# Editing an antibody against ribosomal protein uL23

A lone tyrosine at the end of a helix stands out in this site, among charged helical faces and short hydrophobic strands. It belongs to large ribosomal subunit protein uL23 from Candidatus Uhrbacteria, and the binder is an antibody Fv.

Target: MAPRAREDKTFLKGALLHPVITEKSSILQAQNQYVFAVDHKANKLVIARAVENVYGIKPVAVRVSWVQGKIRVRGRRHGKTPNWKKAIVTLPQGKTITVAEGV

Starting design: VH: EVQLVESGGGLVQPGGSLRLSCAASGFTFSYHSMNWVRQAPGKGLEWVSYISSITGRIYYADSVKGRFTISRDNAKNSLYLQMNSLRAEDTAVYYCARATFYFPGFKSANNFNYWGQGTLVTVSS VL: DIVMTQSPLSLPVTPGEPASISCRSSQSLVDDDGYSQLDWYLQKPGQSPQLLIYLASNRLSGVPDRFSGSGSGTDFTLKISRVEAEDVGVYYCMQNYENYTFGQGTRLEIK

The two are predicted to dock like this:
């Protein structure tokens, strides 16, 4: 059957999972830096493409890092929340995005 | 500012060939999938071809398969449409259009928010 | 292939009156996220098409609120609550569920 442009948008959506909104990420937004949870296979280039496709702004930098899951202890059981990949996206001076829904 | 400027249209005889160009500016060209859309005089819009910036896959409308070839040169910020074996029904204004994925609230969208002004191709004896 | 059928094909309207344009697809346009992959475009005389509505009901920034889209699945409607002279042109629905297919167009004219 015919090829599907929707595969491309699903790929980009899959790369950029959700914004991370915390007290620390709010401080970064004052420095024009925005934090996202990203797919573990996403590299800096894929993330930059996704950001420009979603928000219309080419990032000047993308930094990625792994975030260790938190250890939880319930009685004698040890659990760990999943590790996840974080991206910090820096936008050009004078360019901003709104990451919080409804605001 | 996003700009798309088509060129290369003109008068050509049936069976002839023509190459269209689309010069892009105001965005990172290599990040975006691109399309050709045409409109015969007095008629509606018809999608012609798509080239993915993500997968490299190329798609054509059935009406042009085997005769048209889409390509891009990311170093030159340019999109191309090579048109061979032209027919009278290929007479149209040809538009370059950028695929835009718009995710307000992470909704999936895929639309043509940016269009060039078009270039006229006339296939006539 | 997905066929998009618009009605009416010609729509004369008195200024200030409402207008309604129907678009029907030959199959459901609902994607895996639950959104209908249906856009509305306006082509004003002598101009390139411009996007008005995406995902059936979302107005693009800068589009007047007199334009509204509704519907899901296979049946969609574009409404203009109060037609103005600047609204003249040809309206196209387009599906982007599988490639891209436009409706035939609806020519809106002031009578």
């Amino acid at each position: 059957m015919a090829p599907r442009a929707r595969e491309d948008k699903t790929f980009l959506k899959g790369a950029l999972l959700h914004p991370v909104i915390t007290e620390k990420s709010s401080i970064l937004q004052a420095q024009n830096q925005y934090v996202f949870a990203v797919d573990h296979k996403a590299n800096k280039l894929v993330i930059a493409r996704a950001v420009e496709n979603v928000y219309g702004i080419k990032p000047v930098a993308v930094r990625v890092s792994w975030v260790q899951g938190k250890i939880r202890v319930r009685g004698r059981r040890h659990g760990k929340t999943p590790n996840w990949k974080k991206a910090i996206v820096t936008l050009p001076q004078g360019k901003t995005i709104t990451v919080a829904e409804g605001v | 500012e996003v700009q798309l400027v088509e060129s290369g249209g003109g008068l050509v005889q049936p069976g002839g060939s023509l190459r269209l160009s689309c010069a892009a500016s105001g965005f990172t060209f290599s990040y975006h999938s691109m399309n050709w859309v045409r409109q015969a005089p007095g008629k509606g819009l018809e999608w012609v071809s798509y080239i993915s910036s993500i997968t490299g896959r190329i798609y054509y409308a059935d009406s042009v398969k085997g005769r048209f070839t889409i390509s891009r040169d990311n170093a030159k910020n340019s999109l191309y449409l090579q048109m061979n074996s032209l027919r009278a029904e290929d007479t149209a204004v040809y538009y370059c259009a950028r695929a835009t994925f718009y995710f307000p609230g992470f909704k999936s969208a895929n639309n043509f928010n940016y269009w060039g002004q078009g270039t006229l191709v006339t296939v006539s004896s | 292939d997905i066929v998009m059928t618009q009605s009416p094909l010609s729509l004369p309207v008195t200024p200030g009156e409402p207008a309604s344009i129907s678009c029907r697809s030959s199959q459901s346009l609902v994607d895996d996220d639950g959104y209908s992959q249906l856009d509305w475009y306006l082509q004003k005389p002598g101009q390139s098409p411009q996007l008005l509505i995406y995902l059936a009901s979302n107005r693009l920034s800068g589009v007047p609120d007199r334009f509204s889209g509704s519907g899901s699945g296979t049946d969609f409607t574009l409404k203009i609550s109060r037609v103005e002279a600047e609204d003249v042109g040809v309206y196209y629905c387009m599906q982007n569920y599988e490639n891209y297919t436009f409706g035939q167009g609806t020519r809106l004219e002031i009578k």

Every structure and binding effect here comes from computation, not experiment. Residues are numbered sequentially along each chain, and antibody residues carry VH or VL.

## VH Y31→F / VL N99→D

The starting design cannot be placed reliably on the target, so neither VH Y31 in CDR-H1 nor VL N99 in CDR-L3 has known contacts. What's the binding verdict on this pair?

Result: Favorable, with stronger predicted binding. VH F31 lies against target L45, A48, R49 and E52, and its backbone hydrogen-bonds to N53. VL D99 forms a salt bridge with target R4. A nonpolar ring on a helix and an acid beside an arginine could both help. The pair becomes the running best.

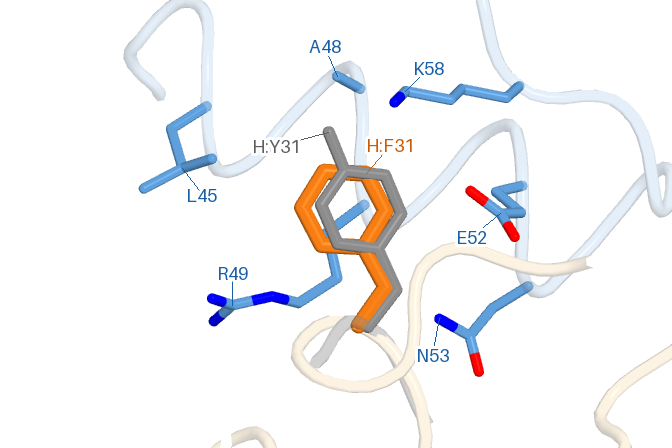
VH Y31→F beside target L45, A48, R49 and E52, with the old side chain gray, the new orange and target residues blue. Only one of the repeated predictions is pictured each time, with dashes for its possible hydrogen bonds; a bond that most other predictions lack is treated as absent in the text.

## VH K107→P / VH S108→G

In CDR-H3, VH K107 has no lasting contact, while VH S108 rests against target K9. Is this pair neutral for binding?

Result: No, it is predicted to be beneficial. VH P107 meets target V99, A100 and E101, and VH G108 grazes Y55 and T98. VH F101 gains target A5, and VH F106 gains L16 and L17. Rigid proline beside flexible glycine may reshape the loop to seat these rings. Both edits are kept.

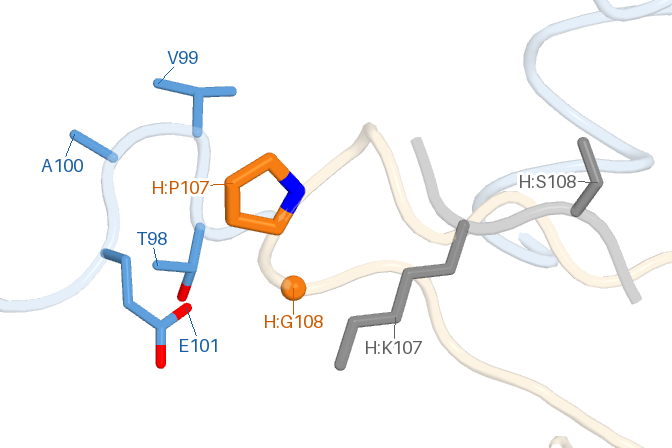
VH K107→P / VH S108→G near target T98, V99, A100 and E101.

## VH Y102→F / VL D99→G

VH Y102 in CDR-H3 brushes target K9, and VL D99 pairs with target R4. Can these edits be regarded as beneficial?

Result: No, they are predicted to be highly detrimental, leaving no dependable pose. Losing the salt bridge, loosening CDR-L3 or removing the tyrosine hydroxyl could each be responsible.

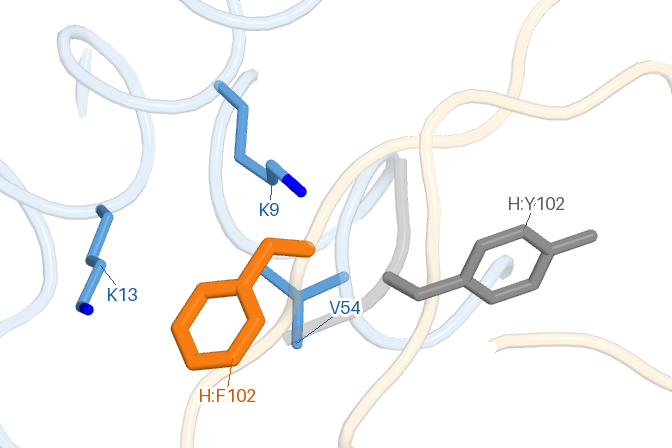
VH Y102→F near target K9, K13 and V54.

## VH S33→R / VH S53→K

VH S33 in CDR-H1 hydrogen-bonds to target D8, and VH S53 in CDR-H2 skims target R49. Does this variant bind less well than the running best?

Result: Yes, far less well in the prediction, and its placement is uncertain. Arginine might seem a match for D8, but probably overfills a space that suits serine. The lysine also brings positive charge toward R49.

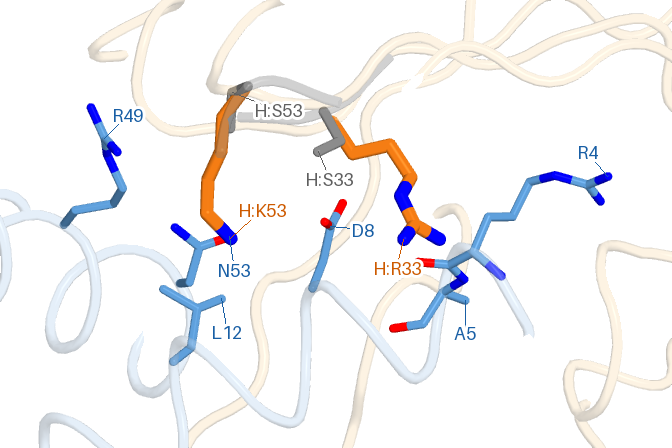
VH S33→R / VH S53→K near target D8 and R49.

## VH P107→A

VH P107 sits against the target loop at V99, A100 and E101. What's the verdict on alanine here?

Result: Unfavorable, with weaker predicted binding. VH A107 only grazes target K9, while VH F106 loses target V54 and VL E98 loses target P3. Proline seems to provide both a contact surface and a restraint on the loop, and it stays.

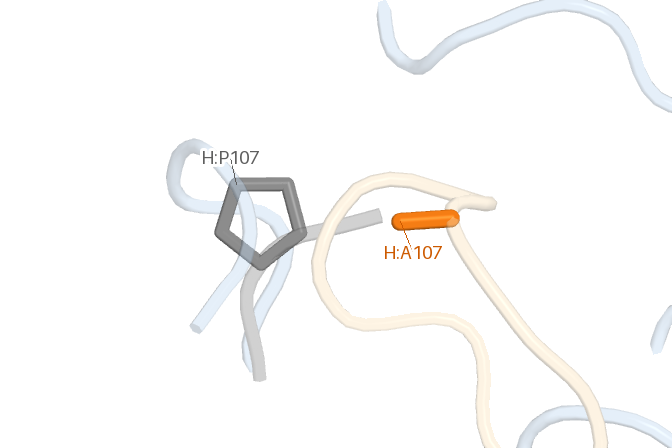
VH P107→A, with no target residue close enough to draw.

## VH F101→V

VH F101 in CDR-H3 covers target A5, D8, K9 and L12. Is valine a neutral replacement?

Result: No, it is computed to be severely detrimental, and the model finds no trustworthy pose. Valine is hydrophobic too, but probably too short to span this helical face.

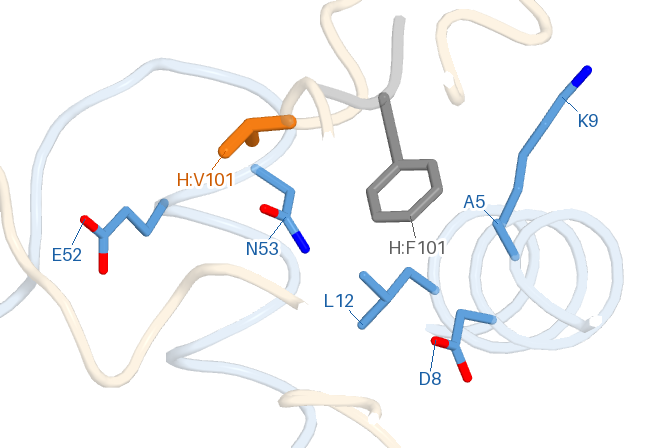
VH F101→V beside target A5, D8, K9 and L12.

## VH T100→K

VH T100 in CDR-H3 makes no persistent contact with the target. Can lysine here be regarded as beneficial?

Result: Yes, the predicted benefit is large. VH K100 makes no persistent contact either, but VH N110 gains target Y55, while VL Y100 loses target A5. These contacts do not explain so large a gain, though an indirect effect on loop shape is possible. This variant becomes the running best.

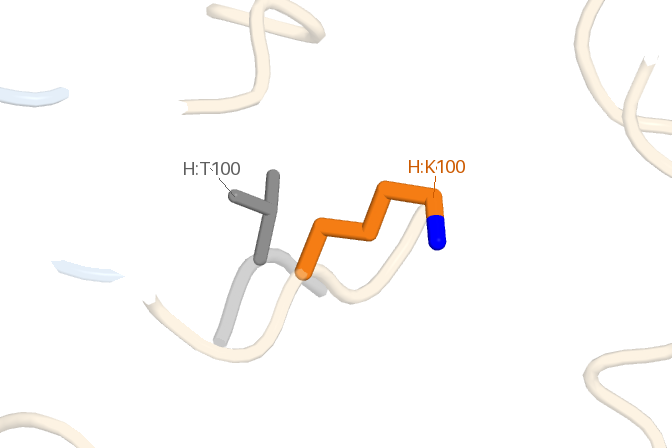
VH T100→K, with no target residue close enough to draw.

## VL D99→F

In the running best, VL D99 now only brushes target P3. Does the phenylalanine variant bind less well?

Result: Yes, predicted binding is much weaker, with no reliable pose. So light a contact does not account for the loss. A small acidic residue may support CDR-L3 or suit the positively charged target surface nearby.

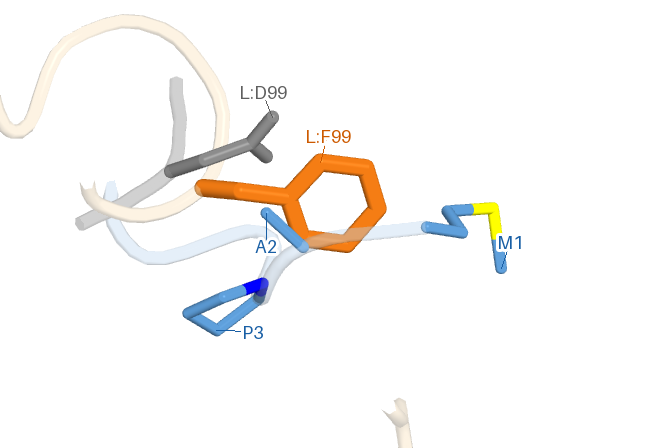
VL D99→F near target M1, A2 and P3.

## VH F101→L / VL Y100→G

VH F101 spans target A5, D8, K9 and L12, while VL Y100 in CDR-L3 has no consistent contact. What's the binding verdict?

Result: Unfavorable, with far weaker predicted binding. VH L101 keeps target A5 and D8 but loses K9 and L12, and VH F106 loses F36. VL G100 grazes target R4, and VL D99 gains a backbone hydrogen bond to it. As with valine, a smaller side chain probably covers too little helix, though the glycine may share the blame.

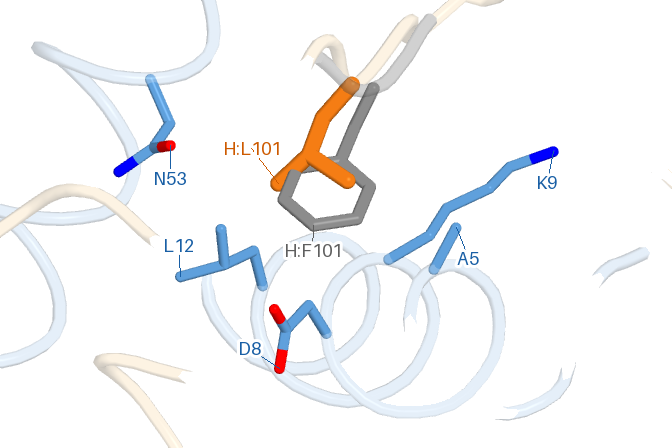
VH F101→L beside target A5, D8, K9 and L12.

## VH F31→Y / VH Y59→H

VH F31 lies along target L45, A48, R49 and E52, and VH Y59 in CDR-H2 rests on target M1 and R4. Is this pair neutral?

Result: No, it is predicted to be detrimental. VH Y31 exchanges target L45 for K58 and keeps the backbone hydrogen bond to N53. VH H59 still touches target R4 and hydrogen-bonds to it, but loses M1. Each edit gives up a hydrophobic partner, which may outweigh the new contacts.

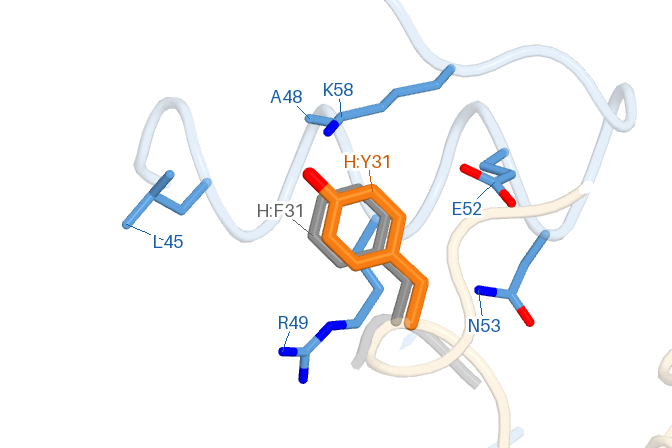
VH F31→Y beside target L45, A48, R49, E52 and K58.

## VH T55→Y / VL Q37→Y

VH T55 in CDR-H2 skims target E7 and D8, and VL Q37 in CDR-L1 skims target K9. Can tyrosines here be regarded as beneficial?

Result: No, they are modelled as strongly detrimental, and the pose becomes uncertain. A light contact need not mean spare room, and either ring could crowd the helix.

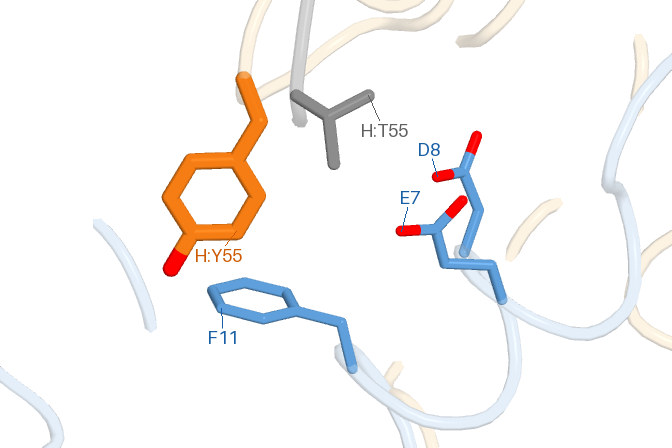
VH T55→Y near target E7, D8 and F11.

## VH S52→H / VH I54→R

In CDR-H2, VH S52 hydrogen-bonds to target D8, and VH I54 nestles against D8, F11 and L12. Does this variant bind less well?

Result: Yes, far less well by prediction, with no convincing placement. Histidine may be too bulky to replace the serine's hydrogen bond, and arginine puts charge against a largely hydrophobic patch.

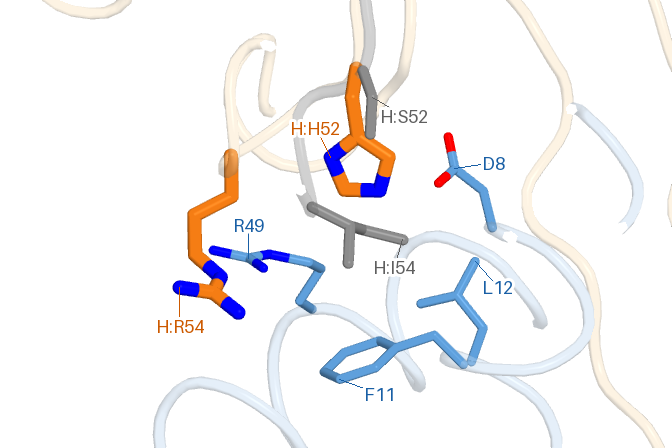
VH S52→H / VH I54→R near target D8, F11 and L12.

## VH G108→S

VH G108 lightly touches target Y55 and T98. What's the verdict on restoring serine?

Result: Unfavorable, with much weaker predicted binding. VH S108 holds no steady contact. VH A109 loses its packing against target V54, and VH N110 loses its backbone hydrogen bond to the same residue. A new salt bridge from VL D32 to target R6 does not compensate. Glycine probably permits a turn that serine resists.

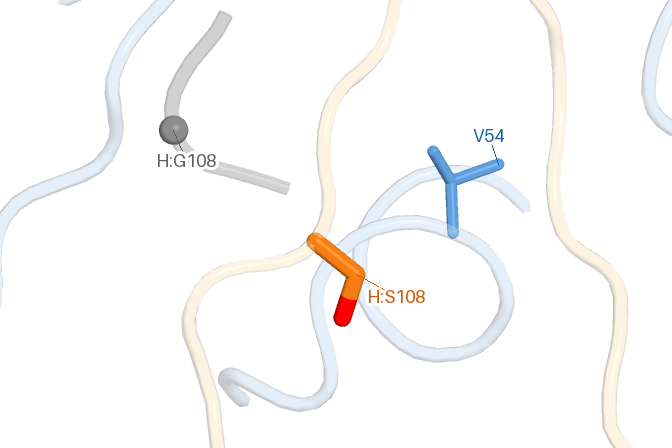
VH G108→S near target V54.

## VH F106→L / VL N96→L

VH F106 in CDR-H3 fits among target L16, L17, H18, P19, F36, V54 and Y55. VL N96 in CDR-L3 grazes target A5. Is this pair neutral?

Result: No, the predicted loss is large. VH L106 has no lasting contact, VH P107 loses target E101, and VH A109 loses V54. VL L96 still grazes A5. The emptied pocket is the likelier cause, although the edits are not tested separately.

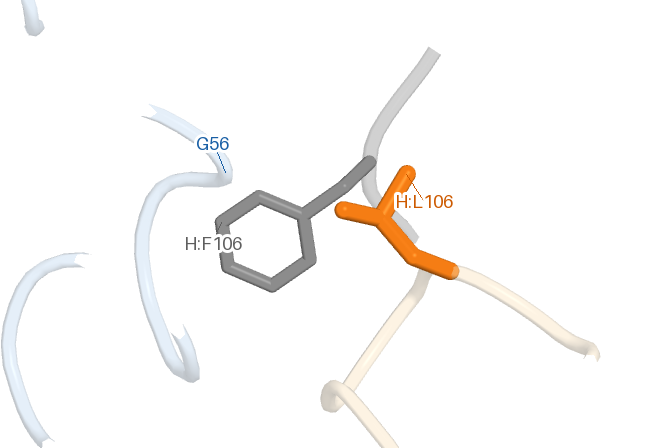
VH F106→L near target G56.

## VH F101→Q / VL D99→Y

VH F101 covers target A5, D8, K9 and L12, and VL D99 brushes target P3. Can this pair be regarded as beneficial?

Result: No, it is expected to be highly detrimental, and no reliable pose emerges. Polar glutamine lacks phenylalanine's broad nonpolar face, while tyrosine again puts a ring in place of the acid. Either could explain the loss.

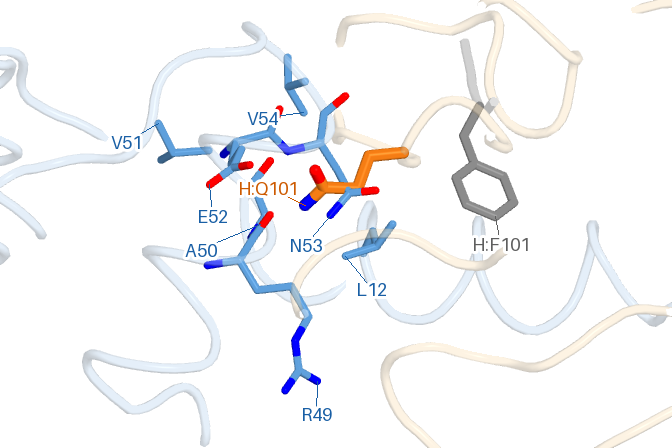
VH F101→Q near target L12, N53 and V54.

## What this target wants

The best design comes from round 7 and carries VH Y31→F / VH T100→K / VH K107→P / VH S108→G / VL N99→D. Its predicted binding is far better than the starting design's, and its modelled interface is confident.

Final design: VH: EVQLVESGGGLVQPGGSLRLSCAASGFTFSFHSMNWVRQAPGKGLEWVSYISSITGRIYYADSVKGRFTISRDNAKNSLYLQMNSLRAEDTAVYYCARAKFYFPGFPGANNFNYWGQGTLVTVSS VL: DIVMTQSPLSLPVTPGEPASISCRSSQSLVDDDGYSQLDWYLQKPGQSPQLLIYLASNRLSGVPDRFSGSGSGTDFTLKISRVEAEDVGVYYCMQNYEDYTFGQGTRLEIK

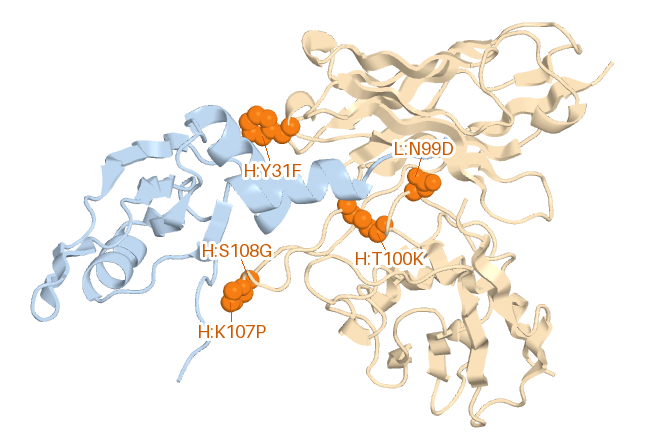
The final complex, with the target pale blue, the binder pale orange and side chains that differ from the start as orange spheres.

The predictions favor phenylalanines on the hydrophobic surfaces: VH F101 along the helix bearing target L12, VH F106 in the pocket by F36 and Y55, and VH F31 beside L45. VH F103 adds packing against target L12 and V54. They also favor VH P107 and VH G108, which appear to shape CDR-H3, and VH K100 and VL D99, whose value direct contacts do not explain.

Around target D8, the modelled interface uses hydrogen bonds from VH S33, Y50 and S52, with hydrophobic VH I54 alongside. Salt bridges join VH R57 to target E7, VL D31 to K9 and VL D33 to K13, though no round tests them.

The predictions argue against shrinking the CDR-H3 rings, placing bulky or positive side chains around target D8, and replacing the proline, the glycine or VL D99. Where these warnings rest on paired edits, each position's share remains uncertain.